Target, the bacterial flagellar assembly factor FliW: MSKTPLKGKVIGFEDYADYVLEDAFGEASPFRILSCNDASVSFIMANPFKIIDDYTFRIEDDLVNDLGLNGLGDVAVLCIVRYEGHTFFINLRSPLIINTARGVFIQTILQDEAYSVSVPFEMKKVE

Starting binder, a 75-residue minibinder: MSARERLRERLRELLEEFAEEFLELLAEFLRNSEYREHDGFGGAISHEEAEKIKERFREFYEEAMERFEELEREV

Backbone model:
Amino acid sequence: MSKTPLKGKVIGFEDYADYVLEDAFGEASPFRILSCNDASVSFIMANPFKIIDDYTFRIEDDLVNDLGLNGLGDVAVLCIVRYEGHTFFINLRSPLIINTARGVFIQTILQDEAYSVSVPFEMKKVE
Amino acid sequence: MSARERLRERLRELLEEFAEEFLELLAEFLRNSEYREHDGFGGAISHEEAEKIKERFREFYEEAMERFEELEREV
Repeated sequence: MSKTPLKGKVIGFEDYADYVLEDAFGEASPFRILSCNDASVSFIMANPFKIIDDYTFRIEDDLVNDLGLNGLGDVAVLCIVRYEGHTFFINLRSPLIINTARGVFIQTILQDEAYSVSVPFEMKKVE
Repeated sequence: MSARERLRERLRELLEEFAEEFLELLAEFLRNSEYREHDGFGGAISHEEAEKIKERFREFYEEAMERFEELEREV
């Protein structure tokens, strides 16, 4: 189990910038937990490319520059998951873009209105 | 590189990547607790809730690994 310190802000929780990302469910799992160091606030996160078949978007040049993604390390994308009314939802509209080499992230808002903040999902079976 | 080693690694991958049972366990936990929606943008849970979820997964993982070890003894 690894814990990665990350600096960045989550929409709605902008007073806090110090987080830890944990692979608490194993490295191969699409799920992670992101926990705030300074408040009792955590998020279940998921790799959207392992959950949703057709998810794609372009990372804008300003975001690339702000995160320092110019070949210095791996980029990761994680989306917040929630559970409501017996259904899991994933926020595909506001992904966290993470520079894993620098330990920073930005939560962005994708401009195309086709991206939804509440996309229901189920896990696919592996054959 | 034995068949048992390949089976063990495949079981671990399935349990970690796409475990439908993980989501069922998580859903059961959220239904049986006094889960409340948190303010803000989607999906905030307390540190205590996060710890309970991690413990339920660890229990699931340990049970699955015990079953795998039983299967290895039978092979």

The site combines FliW's strands, bearing F31, I44, Y83 and F88, with loops that include F25 and V126. The binder meets it with two helices and their connecting loop. All structures and binding verdicts here are computed, and none has been tested by experiment. Each candidate modifies the best design so far and replaces it only if superior.

## Candidate 1

Problem: Binder E17 in helix 1 touches target A28, while loop residue I45 pairs backbones with target S42 and contacts target I44. What does E17->V/I45->S do?

Solution: Predicted binding is far weaker, and no reliable pose emerges. Serine may offer too little nonpolar surface to support the backbone pairing.

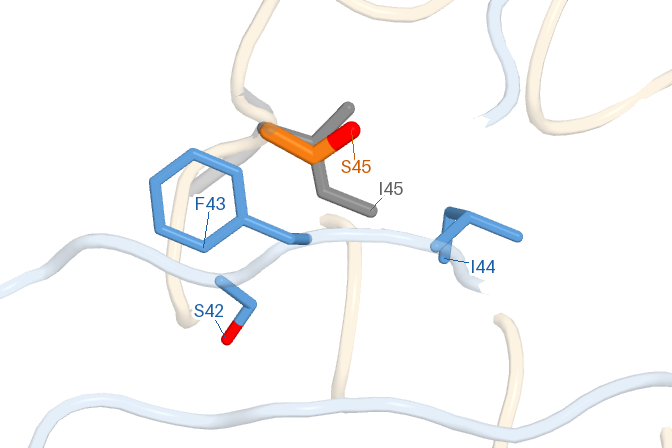
I45->S near target S42 and I44, with the old side chain gray, the new one orange and target residues blue. Each close-up shows one of several predicted models, with close polar atoms joined by dashes; the discussion ignores those that don't recur across predictions.

## Candidate 2

Problem: Binder L23 lies against target F31, F88 and M123, and K54 in helix 2 forms a salt bridge with target E22. How does E17->A/L23->D/K54->R fare?

Solution: The calculation strongly disfavors it and cannot place it confidently. A short, charged aspartate among nonpolar groups is a plausible cause.

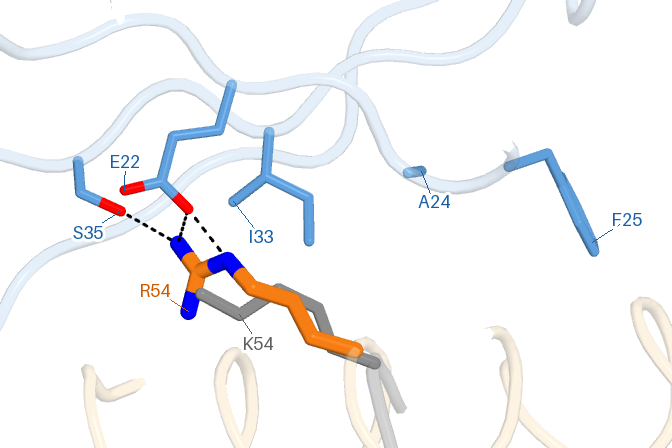
K54->R near target E22, A24 and I33.

## Candidate 3

Problem: Binder S46, in the loop, grazes target S40 and S42. What about L23->M/S46->H?

Solution: Predicted binding is essentially unchanged. Methionine, also nonpolar, keeps leucine's partners. The pose shifts, adding helix 1 contacts but costing binder H47 some hydrogen bonds, which may cancel out.

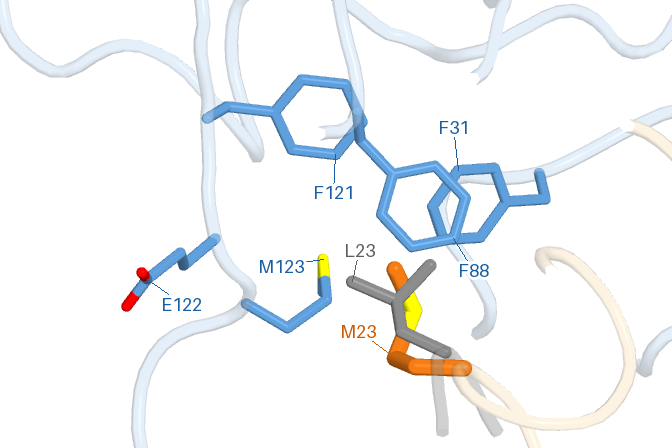
L23->M near target F31, F88 and M123.

## Candidate 4

Problem: Binder A44, in the loop, rests on target F13 and F43. Does E17->S/A44->V matter?

Solution: The score is about level, so the starting design stays. Valine also reaches target V41, while serine loses target A28, suggesting some latitude at both positions.

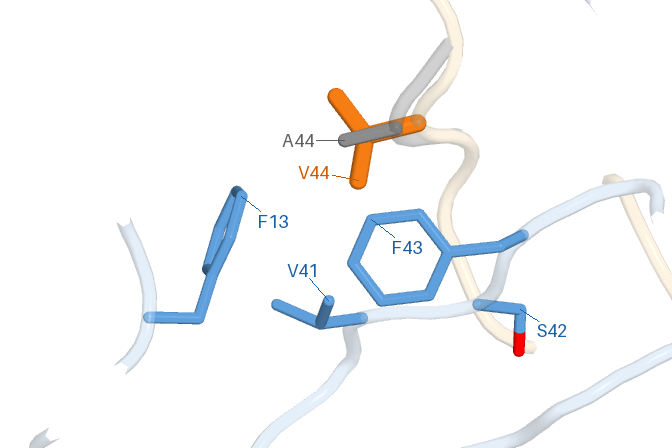
A44->V near target F13, V41 and F43.

## Candidate 5

Problem: Binder F41 in the loop touches target G12, and F57 in helix 2 meets target F25. What follows from L23->R/F41->S/F57->Y?

Solution: It is predicted to boost binding greatly, and all three changes are carried forward. R23 retains target F88 and M123, presumably through its long aliphatic stem. S41 touches target I11, and Y57 adds a hydrogen bond to target F25's backbone. The pose shifts, bringing binder L15, L26 and L30 against target V126, F31 and I44, respectively. No single change can claim the credit.

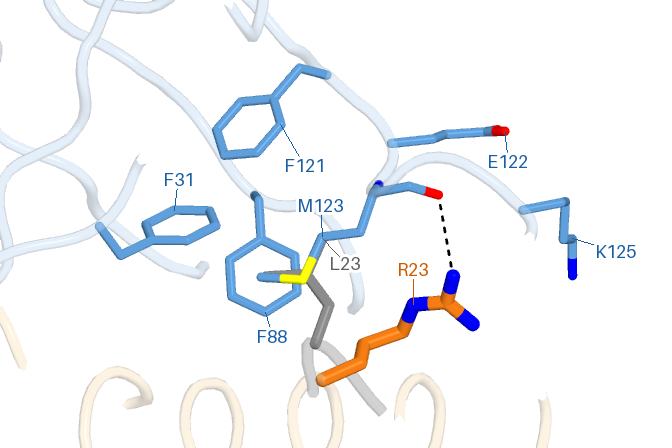
L23->R near target F31, F88 and M123.

## Candidate 6

Problem: Binder L26 in helix 1 contacts target F31 and F88, loop residue G42 skims target F13, F43 and I80, and Y57 holds target F25. How does L26->D/G42->P/Y57->R compare?

Solution: It is far inferior by the score, with no dependable pose. Burying aspartate, stiffening the loop and losing an aromatic ring could each contribute.

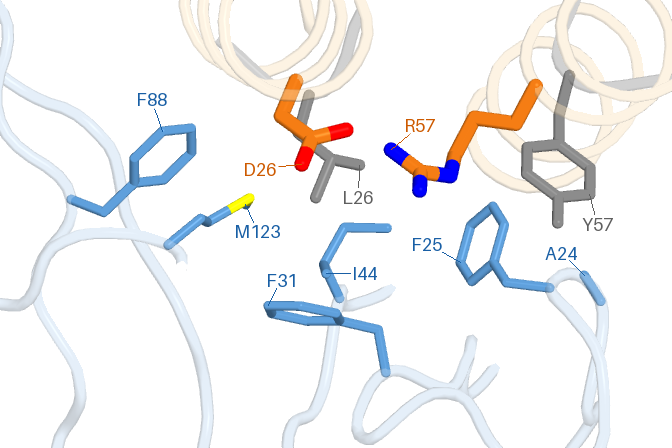
L26->D/Y57->R near target F25, F31 and F88, with the variant laid onto the earlier design's pose.

## Candidate 7

Problem: Binder R31 in helix 1 leans on target Y83, and loop residue D39 brushes target V117. What does L26->A/R31->Q/D39->K do?

Solution: Predicted binding is much weaker. A26 touches only target Y83, and neither Q31 nor K39 finds a stable partner. Alanine probably underfills leucine's space.

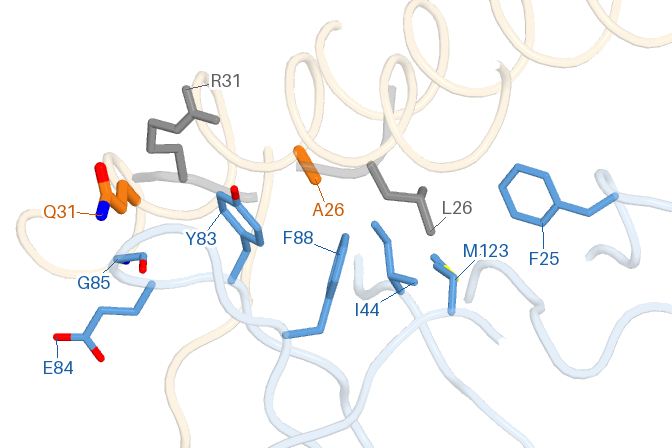
L26->A/R31->Q near target Y83 and F88.

## Candidate 8

Problem: Binder H47 in helix 2 hydrogen-bonds to the backbone of target C36, A39 and V41. Binder S41 touches target I11, and R31 target Y83. What about R31->E/S41->Y/H47->R?

Solution: The calculation disfavors it. E31 keeps its partner, Y41 only grazes its own, and R47 trades target V41 for N37. Compact histidine may suit this backbone cradle better.

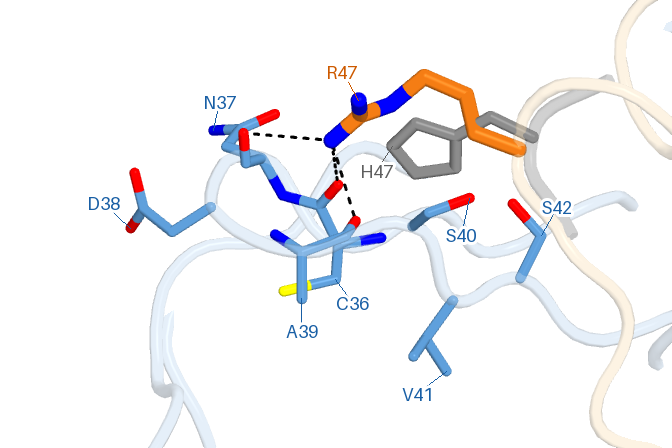
H47->R near target C36, N37, A39 and V41.

## Candidate 9

Problem: Binder R12 in helix 1 just reaches target E127, and S41 adjoins target I11. How does R12->Y/S41->L fare?

Solution: It is predicted to diminish binding sharply. L41 keeps its partner, Y12 has none, and binder L30 loses target V81. These small differences do not explain so large a drop.

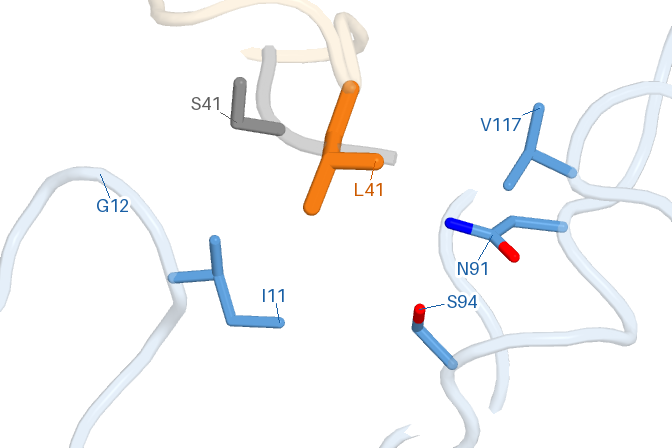
S41->L near target I11 and G12.

## Candidate 10

Problem: Binder G42 lies close to target F13 and F43, and K54 pairs with target E22. What follows from G42->A/K54->E?

Solution: By the score it is far inferior, and its placement is uncertain. Glutamate would repel target E22, and even a methyl group might crowd or strain the loop.

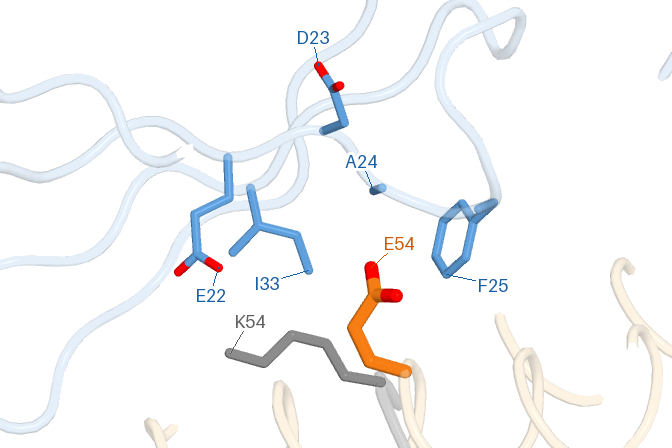
K54->E near target E22, A24 and I33.

## Candidate 11

Problem: In helix 1, binder F22 meets target F25 and F31, and L30 nestles among target I44, V81, R82, Y83 and F88. Binder I45 flanks target S42. What does F22->N/L30->M/I45->L do?

Solution: Predicted binding is far weaker, without a trustworthy pose. Replacing an aromatic ring with a polar amide looks costly, though the two conservative changes may also matter.

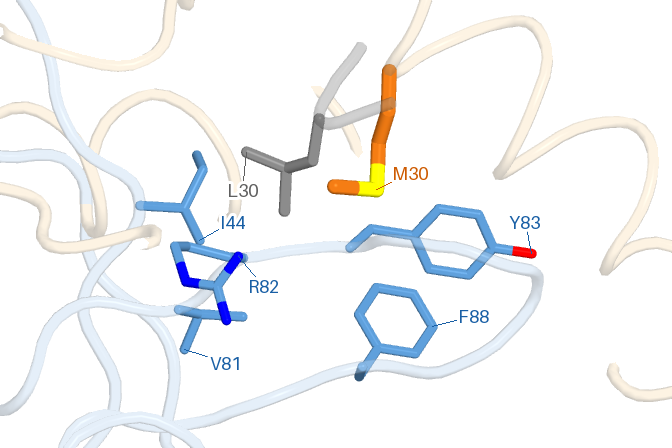
L30->M near target I44, V81 and Y83, with the variant laid onto the earlier design's pose.

## Candidate 12

Problem: Binder R23, L30 and R31 together cover target M123, F88 and Y83. How does R23->S/L30->V/R31->F compare?

Solution: It is disfavored by the calculation. The pose shifts, with S23 losing its former partners, V30 disengaging, and F31 settling on target F25, I44 and F88. The new ring apparently cannot offset two shortened side chains.

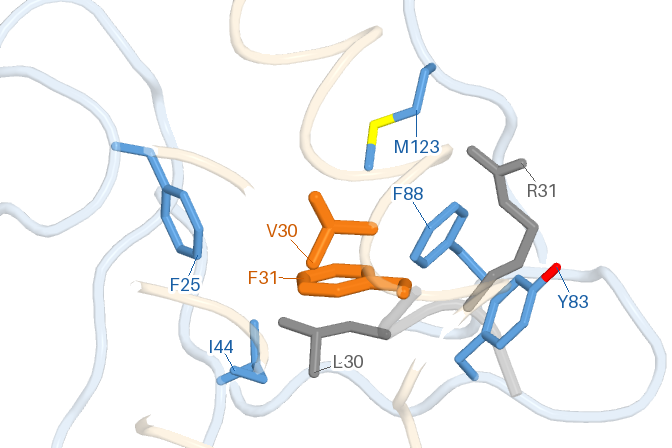
L30->V/R31->F near target F25, I44 and F88, with the old binder laid onto the new pose.

## Candidate 13

Problem: Binder L15 in helix 1 touches target V126, and L26 spans target F31 and F88. What about L15->A/L26->V?

Solution: The pair is predicted to diminish binding greatly. A15 keeps its partner, while V26 exchanges target F31 for M123. Valine may be too short, and it also suits helices less well.

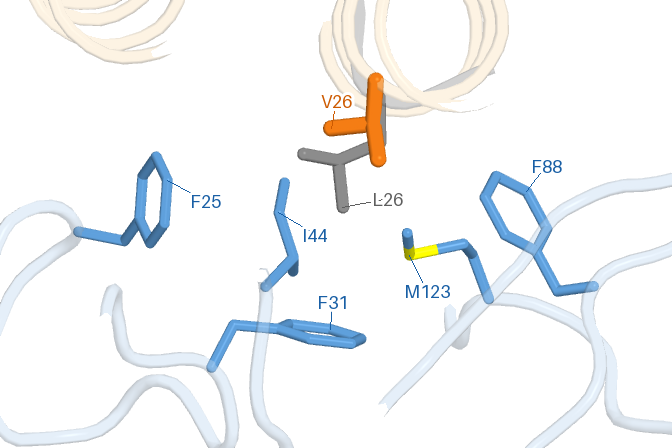
L26->V near target F31, F88 and M123.

## Candidate 14

Problem: Binder loop residues R36 and E37 have no lasting target contacts. What does R36->F/E37->R do?

Solution: Predicted binding is weaker. F36 engages a broad patch including target I80, V81, N91 and V117, while binder L30 loses target V81. The ring may disturb the existing fit, so added contact need not help.

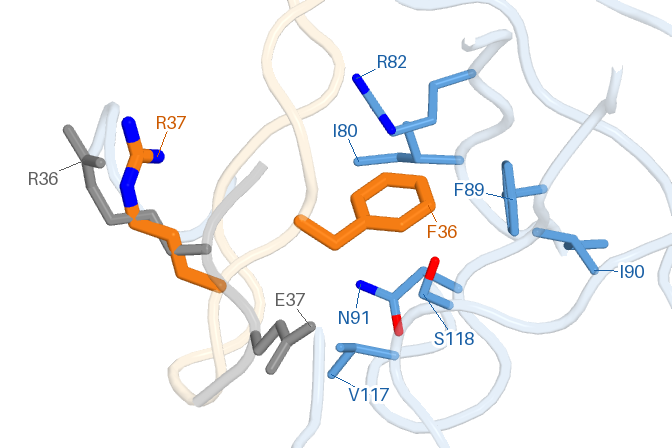
R36->F/E37->R near target I80, N91 and V117.

## Candidate 15

Problem: Binder F22 bridges target F25 and F31, and loop residue G40 skims target N91 and V117. How does F22->L/G40->N fare?

Solution: It is inferior by the score, although N40 rests on target V117 and binder R31 hydrogen-bonds to target Y83. L22 keeps only target F25, suggesting that the ring's reach matters.

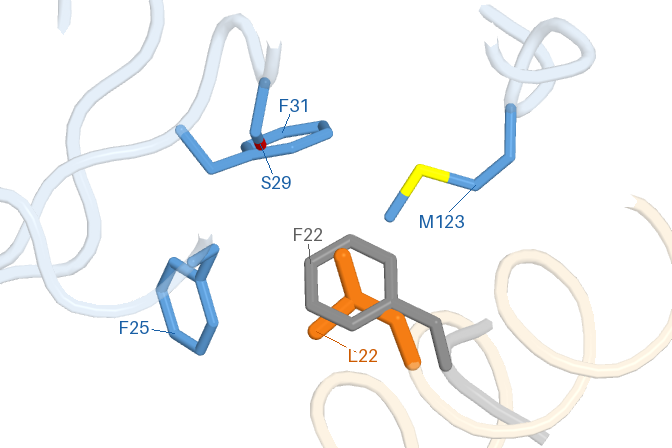
F22->L near target F25 and F31.

## Candidate 16

Problem: In helix 1, binder R12 grazes target E127, L26 contacts target F31 and F88, and A27 touches target Y83. What follows from R12->H/L26->F/A27->G?

Solution: The calculation heavily disfavors it. H12 disengages, F26 swaps target F31 for F25 and I44, and G27 makes only faint contact. The ring may fit poorly, and glycine may loosen the helix.

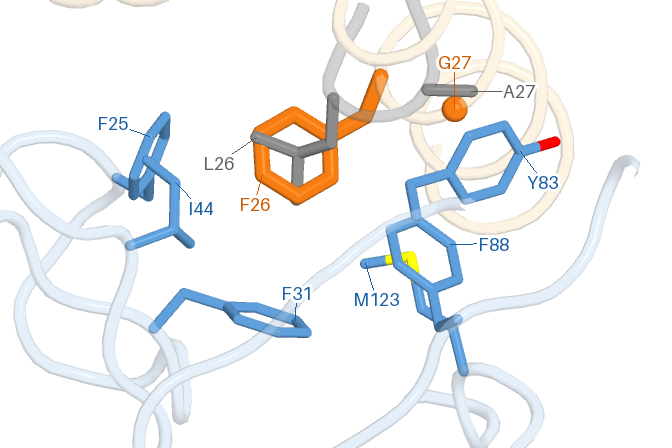
L26->F/A27->G near target F25, F31, Y83 and F88.

## Candidate 17

Problem: Binder F22 and L30 occupy the nonpolar surface running from target F25 to V81. What about F22->I/L30->Y?

Solution: Predicted binding is much weaker. I22 hardly reaches target F25, Y30 retains only target Y83, and binder L26 loses target F31. Shape seems to matter as well as hydrophobicity.

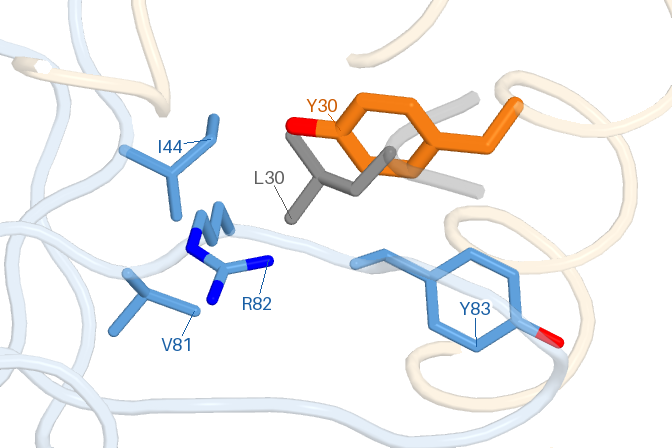
L30->Y near target I44, V81 and Y83, with the old binder laid onto the new pose.

## Candidate 18

Problem: Binder L26 sits against target F31 and F88, R31 against target Y83, and loop residue E34 has no regular partner. How does L26->N/R31->Y/E34->D compare?

Solution: It is far inferior by the score, yielding no credible pose. Asparagine's amide probably lacks hydrogen-bond partners among the aromatic rings.

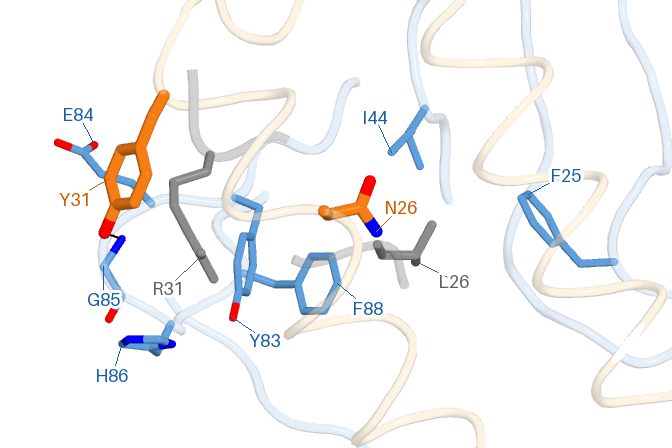
L26->N/R31->Y near target Y83 and F88.

## Candidate 19

Problem: Binder E16 in helix 1 lightly touches target V126, and L71 in helix 2 makes no consistent target contact. What does E16->N/L71->I do?

Solution: It is predicted to boost binding, and both changes are kept. N16 hydrogen-bonds to target V126's backbone, and binder R12 settles against target V126 and E127. I71 stays off the interface, so anchoring FliW's tail is the likelier explanation, though neither change is tested alone.

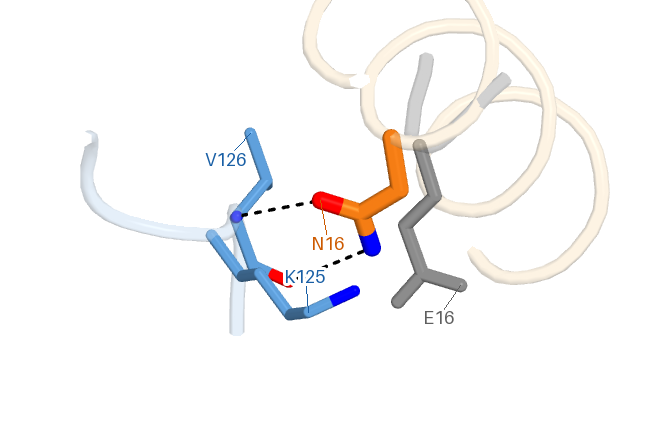
E16->N near target K125 and V126.

## What FliW wants

Candidate 19 is the overall best. It carries E16->N/L23->R/F41->S/F57->Y/L71->I, has a confidently modelled interface, and is far superior to the start by the score.

Final binder: MSARERLRERLRELLNEFAEEFRELLAEFLRNSEYREHDGSGGAISHEEAEKIKERYREFYEEAMERFEEIEREV

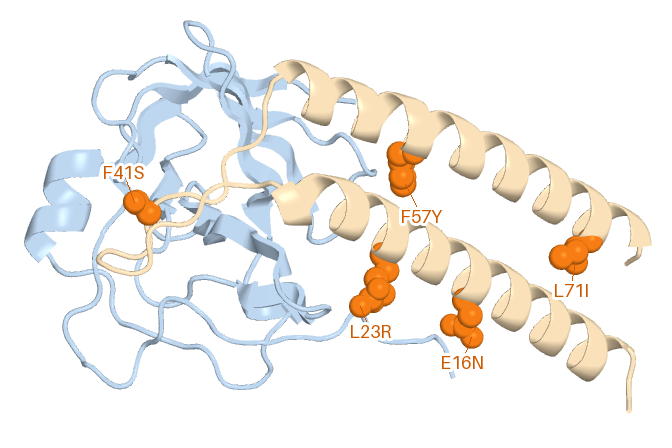
The final complex, with the target pale blue, the binder pale orange and side chains differing from the start as orange spheres.

Because the changes come in groups, preferences at single positions are inferences. The predictions favor a closely fitted nonpolar face on helix 1, with binder F22, L26 and L30 covering target F25, F31, I44, V81, Y83 and F88. Every candidate altering one of these three is disfavored. Binder position 23 appears to need a side chain long enough to reach target F88 and M123. Arginine serves, and in the final model also hydrogen-bonds to target H86's backbone.

Around this core, the predictions favor polar groups that meet FliW's backbone: binder N16 at target V126, H47 at target C36, A39 and V41, and Y57 at target F25. They also favor keeping binder I45 paired with target S42, K54 opposite target E22, and small residues at binder positions 41 and 42.

They argue against short polar side chains in the core, resizing its leucines, negative charge facing target E22, and adding bulk to the loop merely to gain contact.